How does a binder hold on to a largely helical surface where lysines and an arginine lie on one side, aspartates on the other, and tyrosines and aliphatic side chains among them? Covering the nonpolar groups is favorable, but every charge stripped of water along the way needs compensation. This is the problem posed by our target, the toxin ParE1/3/4 from Devosia enhydra.

The target sequence: MRLRTSLPAKTDIKRLYRASILNFGLAQADRYYDGLDRHLQHIARFPSYGTLRPDLGNLRLSRYGSHHVIYRVDENEIVVLRVLHGHQDVGDAF

The starting binder, a nanobody: QVQLVESGGGLVQVGGSLRLSCVVSGSDFRISLIGWYRQAPGKRREMVADILSTFVIDYAGSVKGRFTISRDNAKKTSYLQMNNVKPEDTGVYYCRLIGRYDYWGQGTQVTVSS

In silico complex, binder last:
Amino acid sequence: MRLRTSLPAKTDIKRLYRASILNFGLAQADRYYDGLDRHLQHIARFPSYGTLRPDLGNLRLSRYGSHHVIYRVDENEIVVLRVLHGHQDVGDAF
Amino acid sequence: QVQLVESGGGLVQVGGSLRLSCVVSGSDFRISLIGWYRQAPGKRREMVADILSTFVIDYAGSVKGRFTISRDNAKKTSYLQMNNVKPEDTGVYYCRLIGRYDYWGQGTQVTVSS
């Protein structure tokens, strides 16, 4: 299925990537975010992979490392809405 | 040490196409988050496009649908394919590698003529 990242999700990912460089260095940040890209490719192939959250408007949550990938499955595409650190309350982000 | 060199600029007619290249040399830095920026005379430098990964690519609204950013990590090169160019696309185009520090190229001039 086609996967698209929303503008907020792209902003999340770029901000986290830059913070990861500062905290852990380029090599580790690159490996982690290469893995995130593969994780998004997996969601594109298996749209129901993430846990359904009816309490959040039927969004789906998928854990990748220290982060949650929050996405919606529409009729013809998947929309990644946010990528948030695991300590953040997902309910507060929506 | 780390150098970014843009190439492929020049004169292009309105509605035409041009492909810019940015080669990263120096240390073993990856080009994971790389972008293209432009500056017209009398204006601020503005983002045109950036790319981190397959699903994390951004475009300025003024170029969306006309420009395509890509990269080849093995060649440490980013490309900006400019299609259907307009007079407002005239300016100096810079590539930027985003890491612990920002690295900028020297720029390549693009001039769109009628």

Residues are numbered sequentially along each chain, not by an antibody scheme, and every edit is to the binder. However believable they seem, the structures and binding effects here are all computed, and none is measured.

At the start, the binder's CDR2 sets Phe55 against target Leu3, Leu40 and Gln41, while its Asp50 and Asp58 pair with target lysines. In CDR1, Arg30 forms a salt bridge with target Asp34, and in CDR3, Ile98 rests on target Arg18.

Could you check whether Ser53Gly with Ile98Leu gives the target a stronger partner than the starting design? Yes, a stronger partner is predicted, and both edits are kept. Gly53 gives up the serine's hydrogen bond to target Asp37, while Leu98 extends from target Arg18 onto Tyr17 and Ile21. Binder Ile31 also settles against target Tyr33 and Asp34, and binder Arg100 bonds to the backbone of target Leu22. Neither edit can be credited alone.

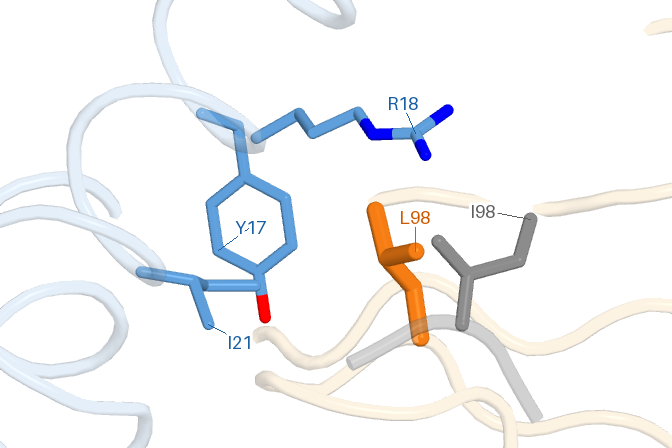
Ile98Leu is shown with the old side chain gray, the new one orange, and target Tyr17, Arg18 and Ile21 blue. Here and below, any dashes link polar atoms that lie close in one sampled model; the text follows the consensus of the predictions, so the two can differ.

Is binding lost with Phe29Val, Ser32Gly and Leu98Val? No, predicted binding is gained, and this becomes the best design so far. Position 29 has no lasting contact just before or after the edit. Gly32 loses hydrogen bonding to target Asp30, Val98 keeps only target Arg18, and binder Ile31 loses its packing. These thinner contacts do not explain the gain.

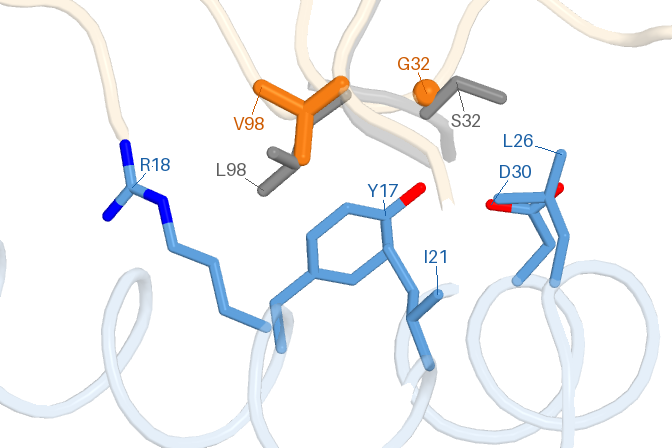
Leu98Val and Ser32Gly appear with target Tyr17, Arg18, Ile21 and Asp30.

Is the variant with Phe55Met, Asp58Tyr and Gly99Trp going to bind the target worse? Yes, far worse by prediction, and it cannot be placed reliably on the target. It removes the ring against target Leu3 and Leu40 and the charge paired with target Lys10 and Lys14, and adds bulk in CDR3. Any of these might be responsible.

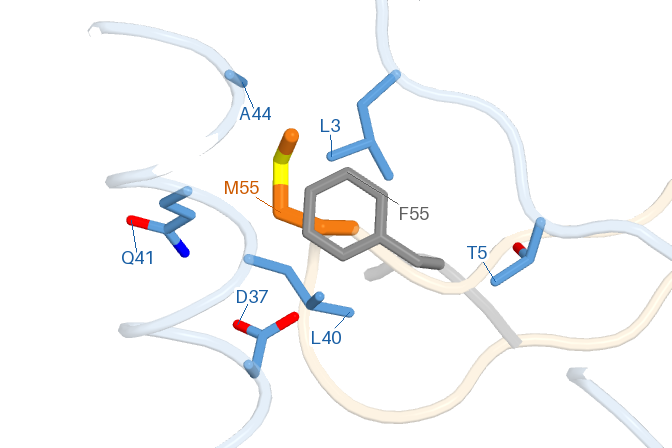
Phe55Met appears with target Leu3, Thr5, Leu40 and Gln41.

Does the variant with Gly53Ser, Ile57Thr and Val98Ile show enhanced affinity over the best design so far? No, computed affinity is diminished. Thr57 keeps the backbone bond to target Lys10, and Ile98 stays on target Arg18. Ser53 regains its hydrogen bond to target Asp37 as binder Thr54 lets go, so these neighbors may compete for that aspartate.

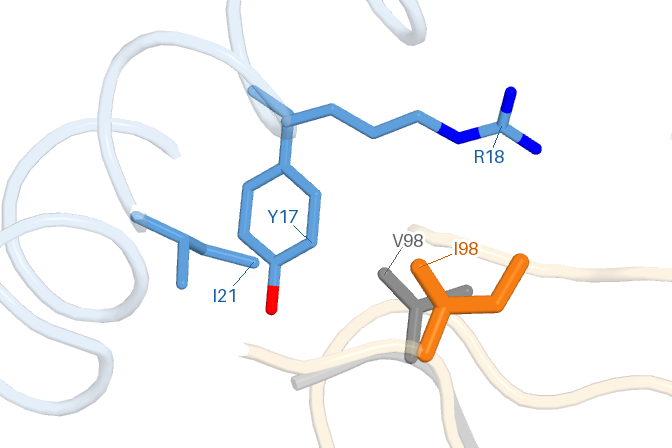
Val98Ile appears with target Tyr17, Arg18 and Ile21.

Can you tell whether Gly32Ala, Asp50Asn and Gly99Val give the target a stronger partner? No, a far weaker one is predicted. Ala32 and Val99 gain packing on target Tyr17 and Leu26 respectively, but neutral Asn50 loses the salt bridge to target Lys14. The added nonpolar contact may be poor payment for that charge pair.

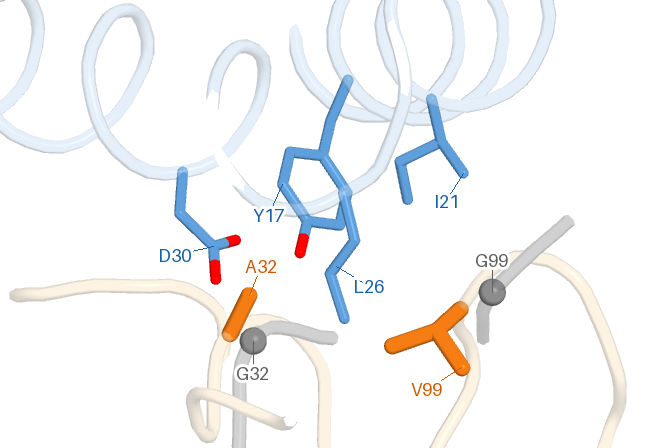
Gly99Val and Gly32Ala appear with target Tyr17, Ile21, Leu26 and Asp30.

Is binding lost with Val98Ile, Arg100Tyr and Tyr101Gly, all in CDR3? Yes, modelled binding declines. Tyr100 lies against target Ile21, Gly25 and Leu26, where arginine only grazed the surface, and Ile98 stays on target Arg18. Position 101 has no lasting contact either way, so the contacts leave the decline unexplained, though glycine might loosen the loop.

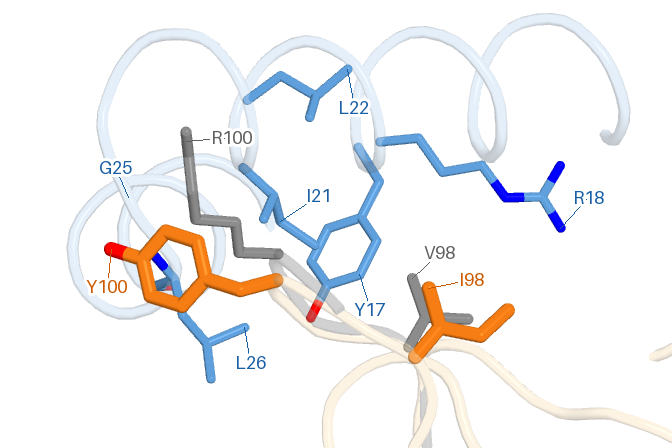
Val98Ile and Arg100Tyr appear with target Arg18, Ile21, Gly25 and Leu26.

Is the variant with Gly32Ser and Leu52Arg going to bind worse? Yes, it is expected to. Ser32 hydrogen-bonds to target Asp30, and Arg52 keeps the leucine's contact with target Tyr17 and Tyr33 while adding salt bridges to target Asp30 and Asp34. Taking these polar groups out of water may cost more than their bonds return.

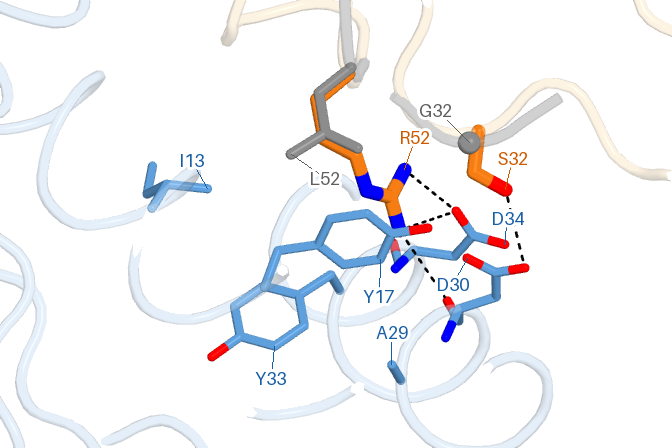
Leu52Arg and Gly32Ser appear with target Tyr17, Asp30, Tyr33 and Asp34.

Does the variant with Leu33Tyr and Val98Leu show enhanced affinity? No, predicted affinity is diminished. The new tyrosine reaches target Lys14 as well as Tyr17, and Leu98 again spreads from target Arg18 to Tyr17 and Ile21. Wider contact need not mean a better fit.

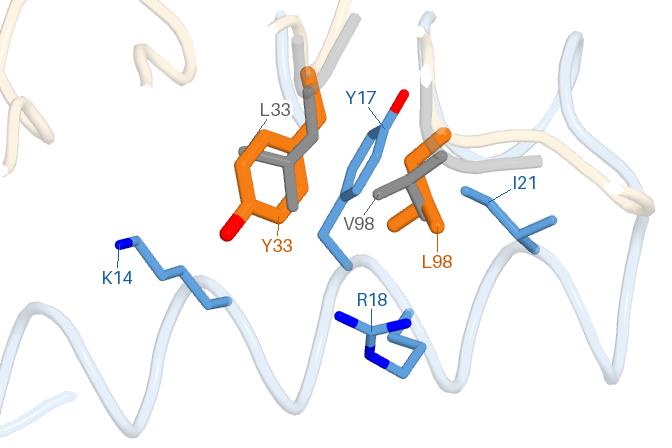
Val98Leu and Leu33Tyr appear with target Lys14, Tyr17, Arg18 and Ile21.

Would you say Arg30Ile with Val56Leu gives the target a stronger partner? No, a weaker one is predicted. Leu56 adds target Lys10 to its packing on Ile13 and Lys14, but Ile30 gives up the arginine's packing on target Asp30 and its salt bridge to Asp34. A short hydrocarbon plausibly suits this acidic patch poorly.

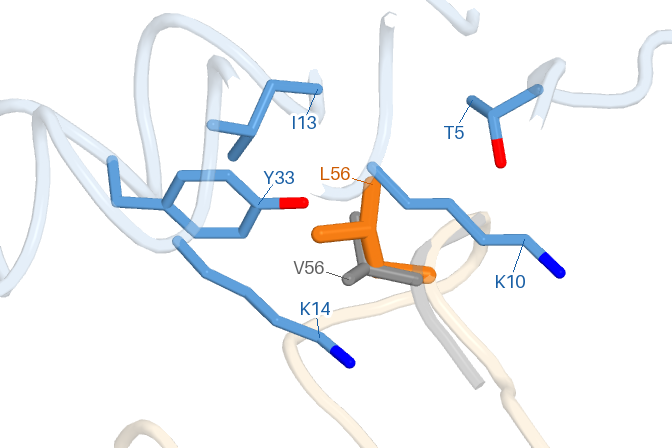
Val56Leu appears with target Lys10, Ile13 and Lys14.

Is binding lost with Asp58Lys and Gly99His? Yes, computed binding declines. Lys58 trades salt bridges with target Lys10 and Lys14 for contact with target Leu7, and binder Ile57 loses its backbone bond to Lys10. His99 gains target Leu26, but a positive charge beside lysines is a likely liability.

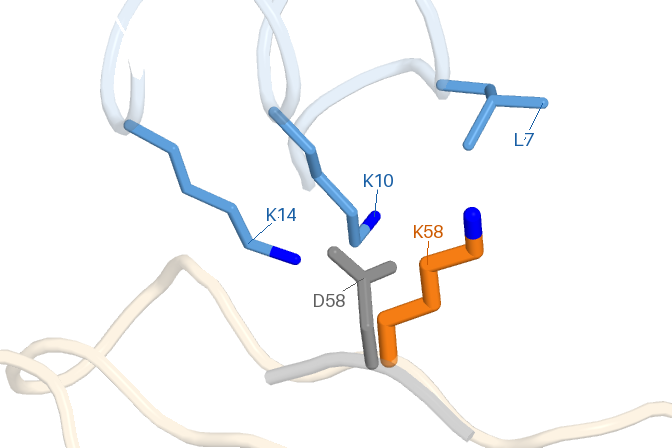
Asp58Lys appears with target Leu7, Lys10 and Lys14.

Is the variant with Leu52Asp and Arg96Ile going to bind worse? Yes, far worse in the prediction, with no dependable bound structure. Ile96 removes a positive charge near target Arg18, which looks helpful. Asp52, however, puts a carboxylate where leucine lay against target Tyr17 and Tyr33, near the acidic patch. That is the likelier culprit, though the edits are not separated.

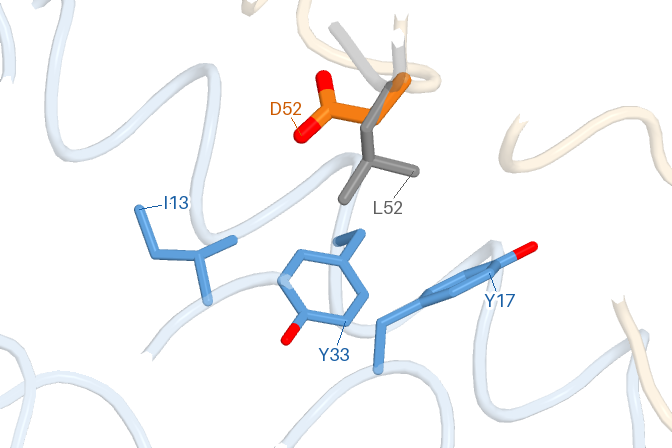
Leu52Asp, laid onto the earlier design's pose, appears with target Ile13, Tyr17 and Tyr33.

Does the variant with Gly32Ser and Val98Ile show enhanced affinity? No, modelled affinity is diminished. Ser32 meets target Tyr17 and bonds to target Asp30, both only brushed by glycine, while Ile98 has a looser hold on target Arg18 than valine. Restoring that hydrogen bond again brings no net gain.

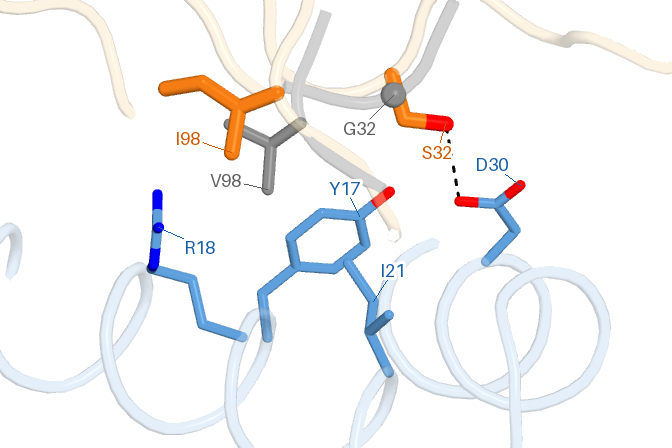
Val98Ile and Gly32Ser appear with target Tyr17, Arg18, Ile21 and Asp30.

Could you judge whether Val56Leu with Val98Leu gives the target a stronger partner? No, a weaker one is expected. Both leucines keep the valines' contacts, with Leu56 adding target Lys10 and Leu98 adding target Tyr17 and Ile21. Nothing there explains the loss, though compact, less flexible valines may fit at lower cost.

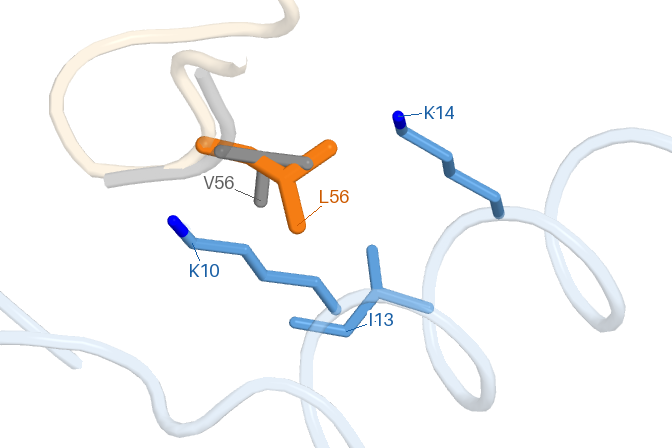
Val56Leu is shown beside target Lys10, Ile13 and Lys14.

Is binding lost with Arg30Lys and Gly99Pro? Yes, predicted binding declines. Lys30 keeps the salt bridge to target Asp34 but no longer lies against target Asp30. Pro99 gains target Leu26, yet restricts a backbone that glycine left free. Either the missing flat guanidinium group or the stiffer loop could matter.

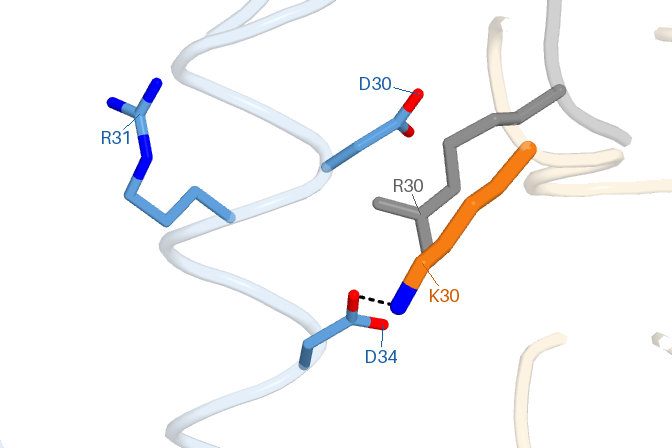
Arg30Lys appears with target Asp30, Arg31 and Asp34.

Is the variant with Asp58Glu and Val98Ile going to bind worse? No, about equally by prediction, and the edits are not kept. Glu58 pairs with target Lys14 but not Lys10, binder Ile57 loses its backbone bond, and Ile98 only skims the target. Keeping the negative charge may be what makes this tolerable.

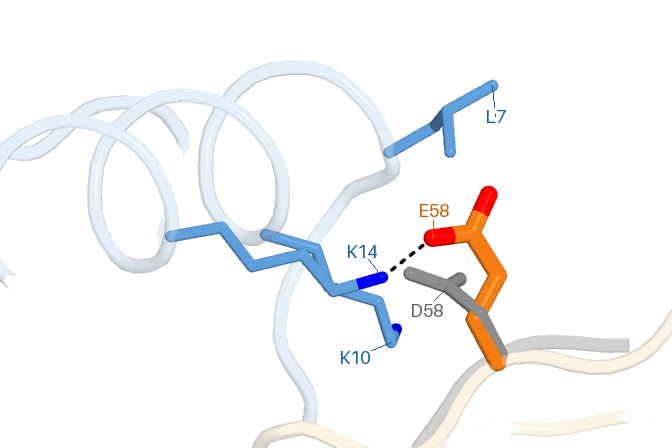
Asp58Glu appears with target Leu7, Lys10 and Lys14.

Does the variant with Val98Ser and Gly99Lys show enhanced affinity? No, computed affinity is diminished. Ser98 swaps packing on target Arg18 for a hydrogen bond to it, and Lys99 reaches target Leu26. Lost nonpolar contact or extra positive charge near that arginine could be to blame.

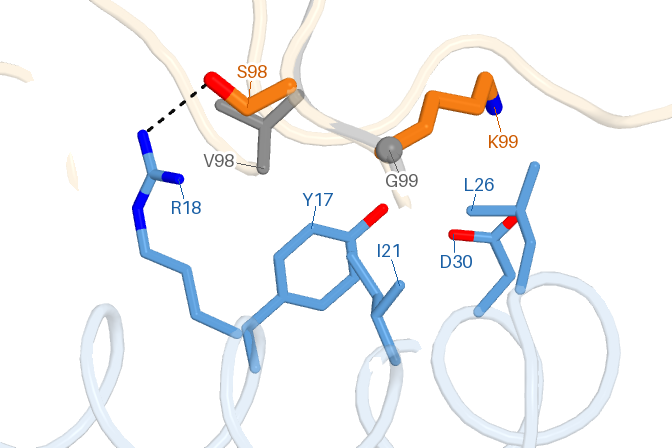
Gly99Lys and Val98Ser appear with target Arg18, Ile21 and Leu26.

Can you work out whether Gly32Trp with Leu33Ile gives the target a stronger partner? No, a far weaker one is predicted. Trp32 presses on target Tyr17, Tyr33 and Asp34, and Ile33 adds target Lys14, but the whole binder shifts. Its Leu52 leaves both target tyrosines, and its Phe55 loses the backbone bond to target Thr5. The large indole probably displaces the leucine.

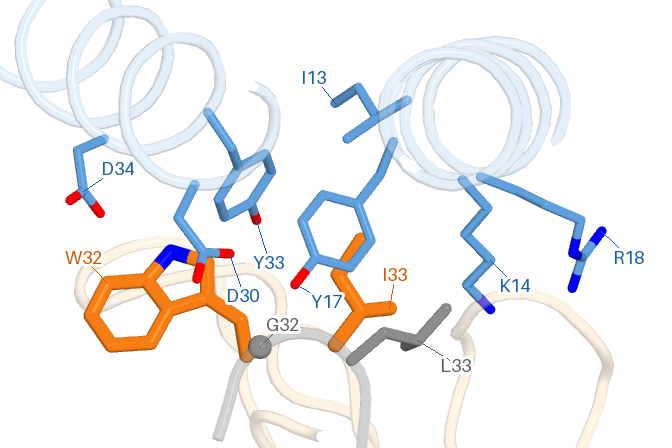
Gly32Trp and Leu33Ile appear with target Lys14, Tyr17, Tyr33 and Asp34.

Is binding lost with Thr54Asp and Arg96Lys? No, predicted binding is gained, and this becomes the best design so far. Asp54 gives up the threonine's hydrogen bonding to target Asp37 and scarcely meets the target. Lys96 remains a like charge near target Arg18, but binder Asp102 now forms a salt bridge with that arginine. The smaller lysine head group may allow this pairing, although neither edit is tested alone.

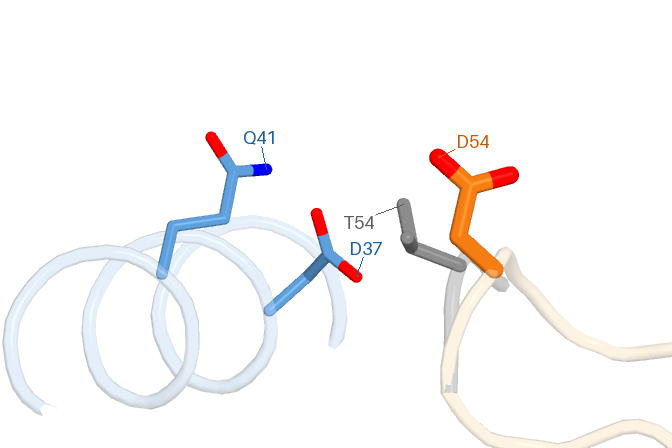
Thr54Asp appears with target Asp37 and Gln41.

Is the variant with Asp50Tyr and Ile57Met going to bind worse? Yes, it is modelled to bind far worse. Met57 keeps the backbone bond to target Lys10, but Tyr50 merely leans on target Lys14, without a salt bridge. Elsewhere, binder Asp54 approaches the like charge of target Asp37, binder Arg30 loses its bridge to target Asp30, and binder Leu52 and Val56 lose some packing. Again a large loss accompanies removal of the charge at 50.

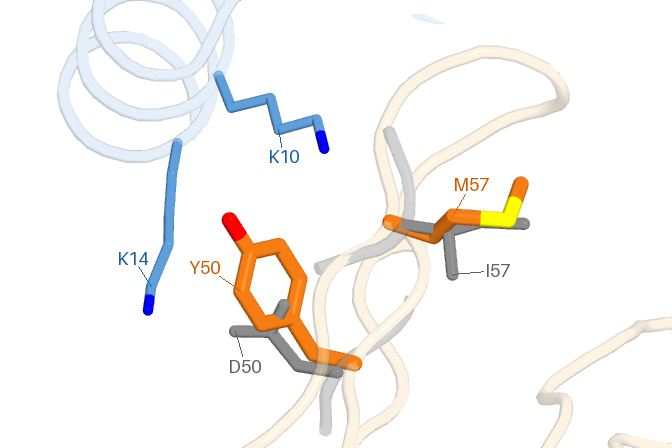
Asp50Tyr and Ile57Met appear with target Lys10 and Lys14.

The best design overall therefore carries Phe29Val, Ser32Gly, Ser53Gly, Thr54Asp, Arg96Lys and Ile98Val. It is predicted to bind far better than the start, with a confidently modelled interface.

Its sequence: QVQLVESGGGLVQVGGSLRLSCVVSGSDVRIGLIGWYRQAPGKRREMVADILGDFVIDYAGSVKGRFTISRDNAKKTSYLQMNNVKPEDTGVYYCKLVGRYDYWGQGTQVTVSS

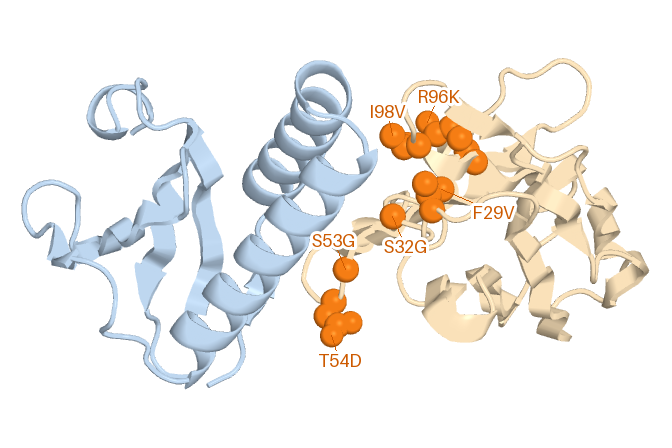
The whole final complex shows the target pale blue, the binder pale orange, and side chains that differ from the start as orange spheres.

So what does this target want from a binder? Bearing in mind that the edits always come in groups, the predictions favor a nonpolar core: aromatic Phe55 on target Leu3 and Leu40, Leu52 on target Tyr17 and Tyr33, and Leu33 on target Tyr17. Compact valines at binder positions 56 and 98 cover target Ile13 and Arg18 respectively, and the backbone at 55 and 57 bonds to target Thr5 and Lys10. Around this core they favor complementary charges, with binder Asp50 and an acid at 58 facing target Lys14, binder Arg30 facing target Asp30 and Asp34, and binder Asp102 facing target Arg18.

They also favor glycine at binder positions 32, 53 and 99, and Asp54 together with Lys96. They disfavor variants that remove the acids facing the lysines, put a charge at 52 or add bulk at 32. On this surface, a larger side chain that touches more of the target often comes with weaker predicted binding.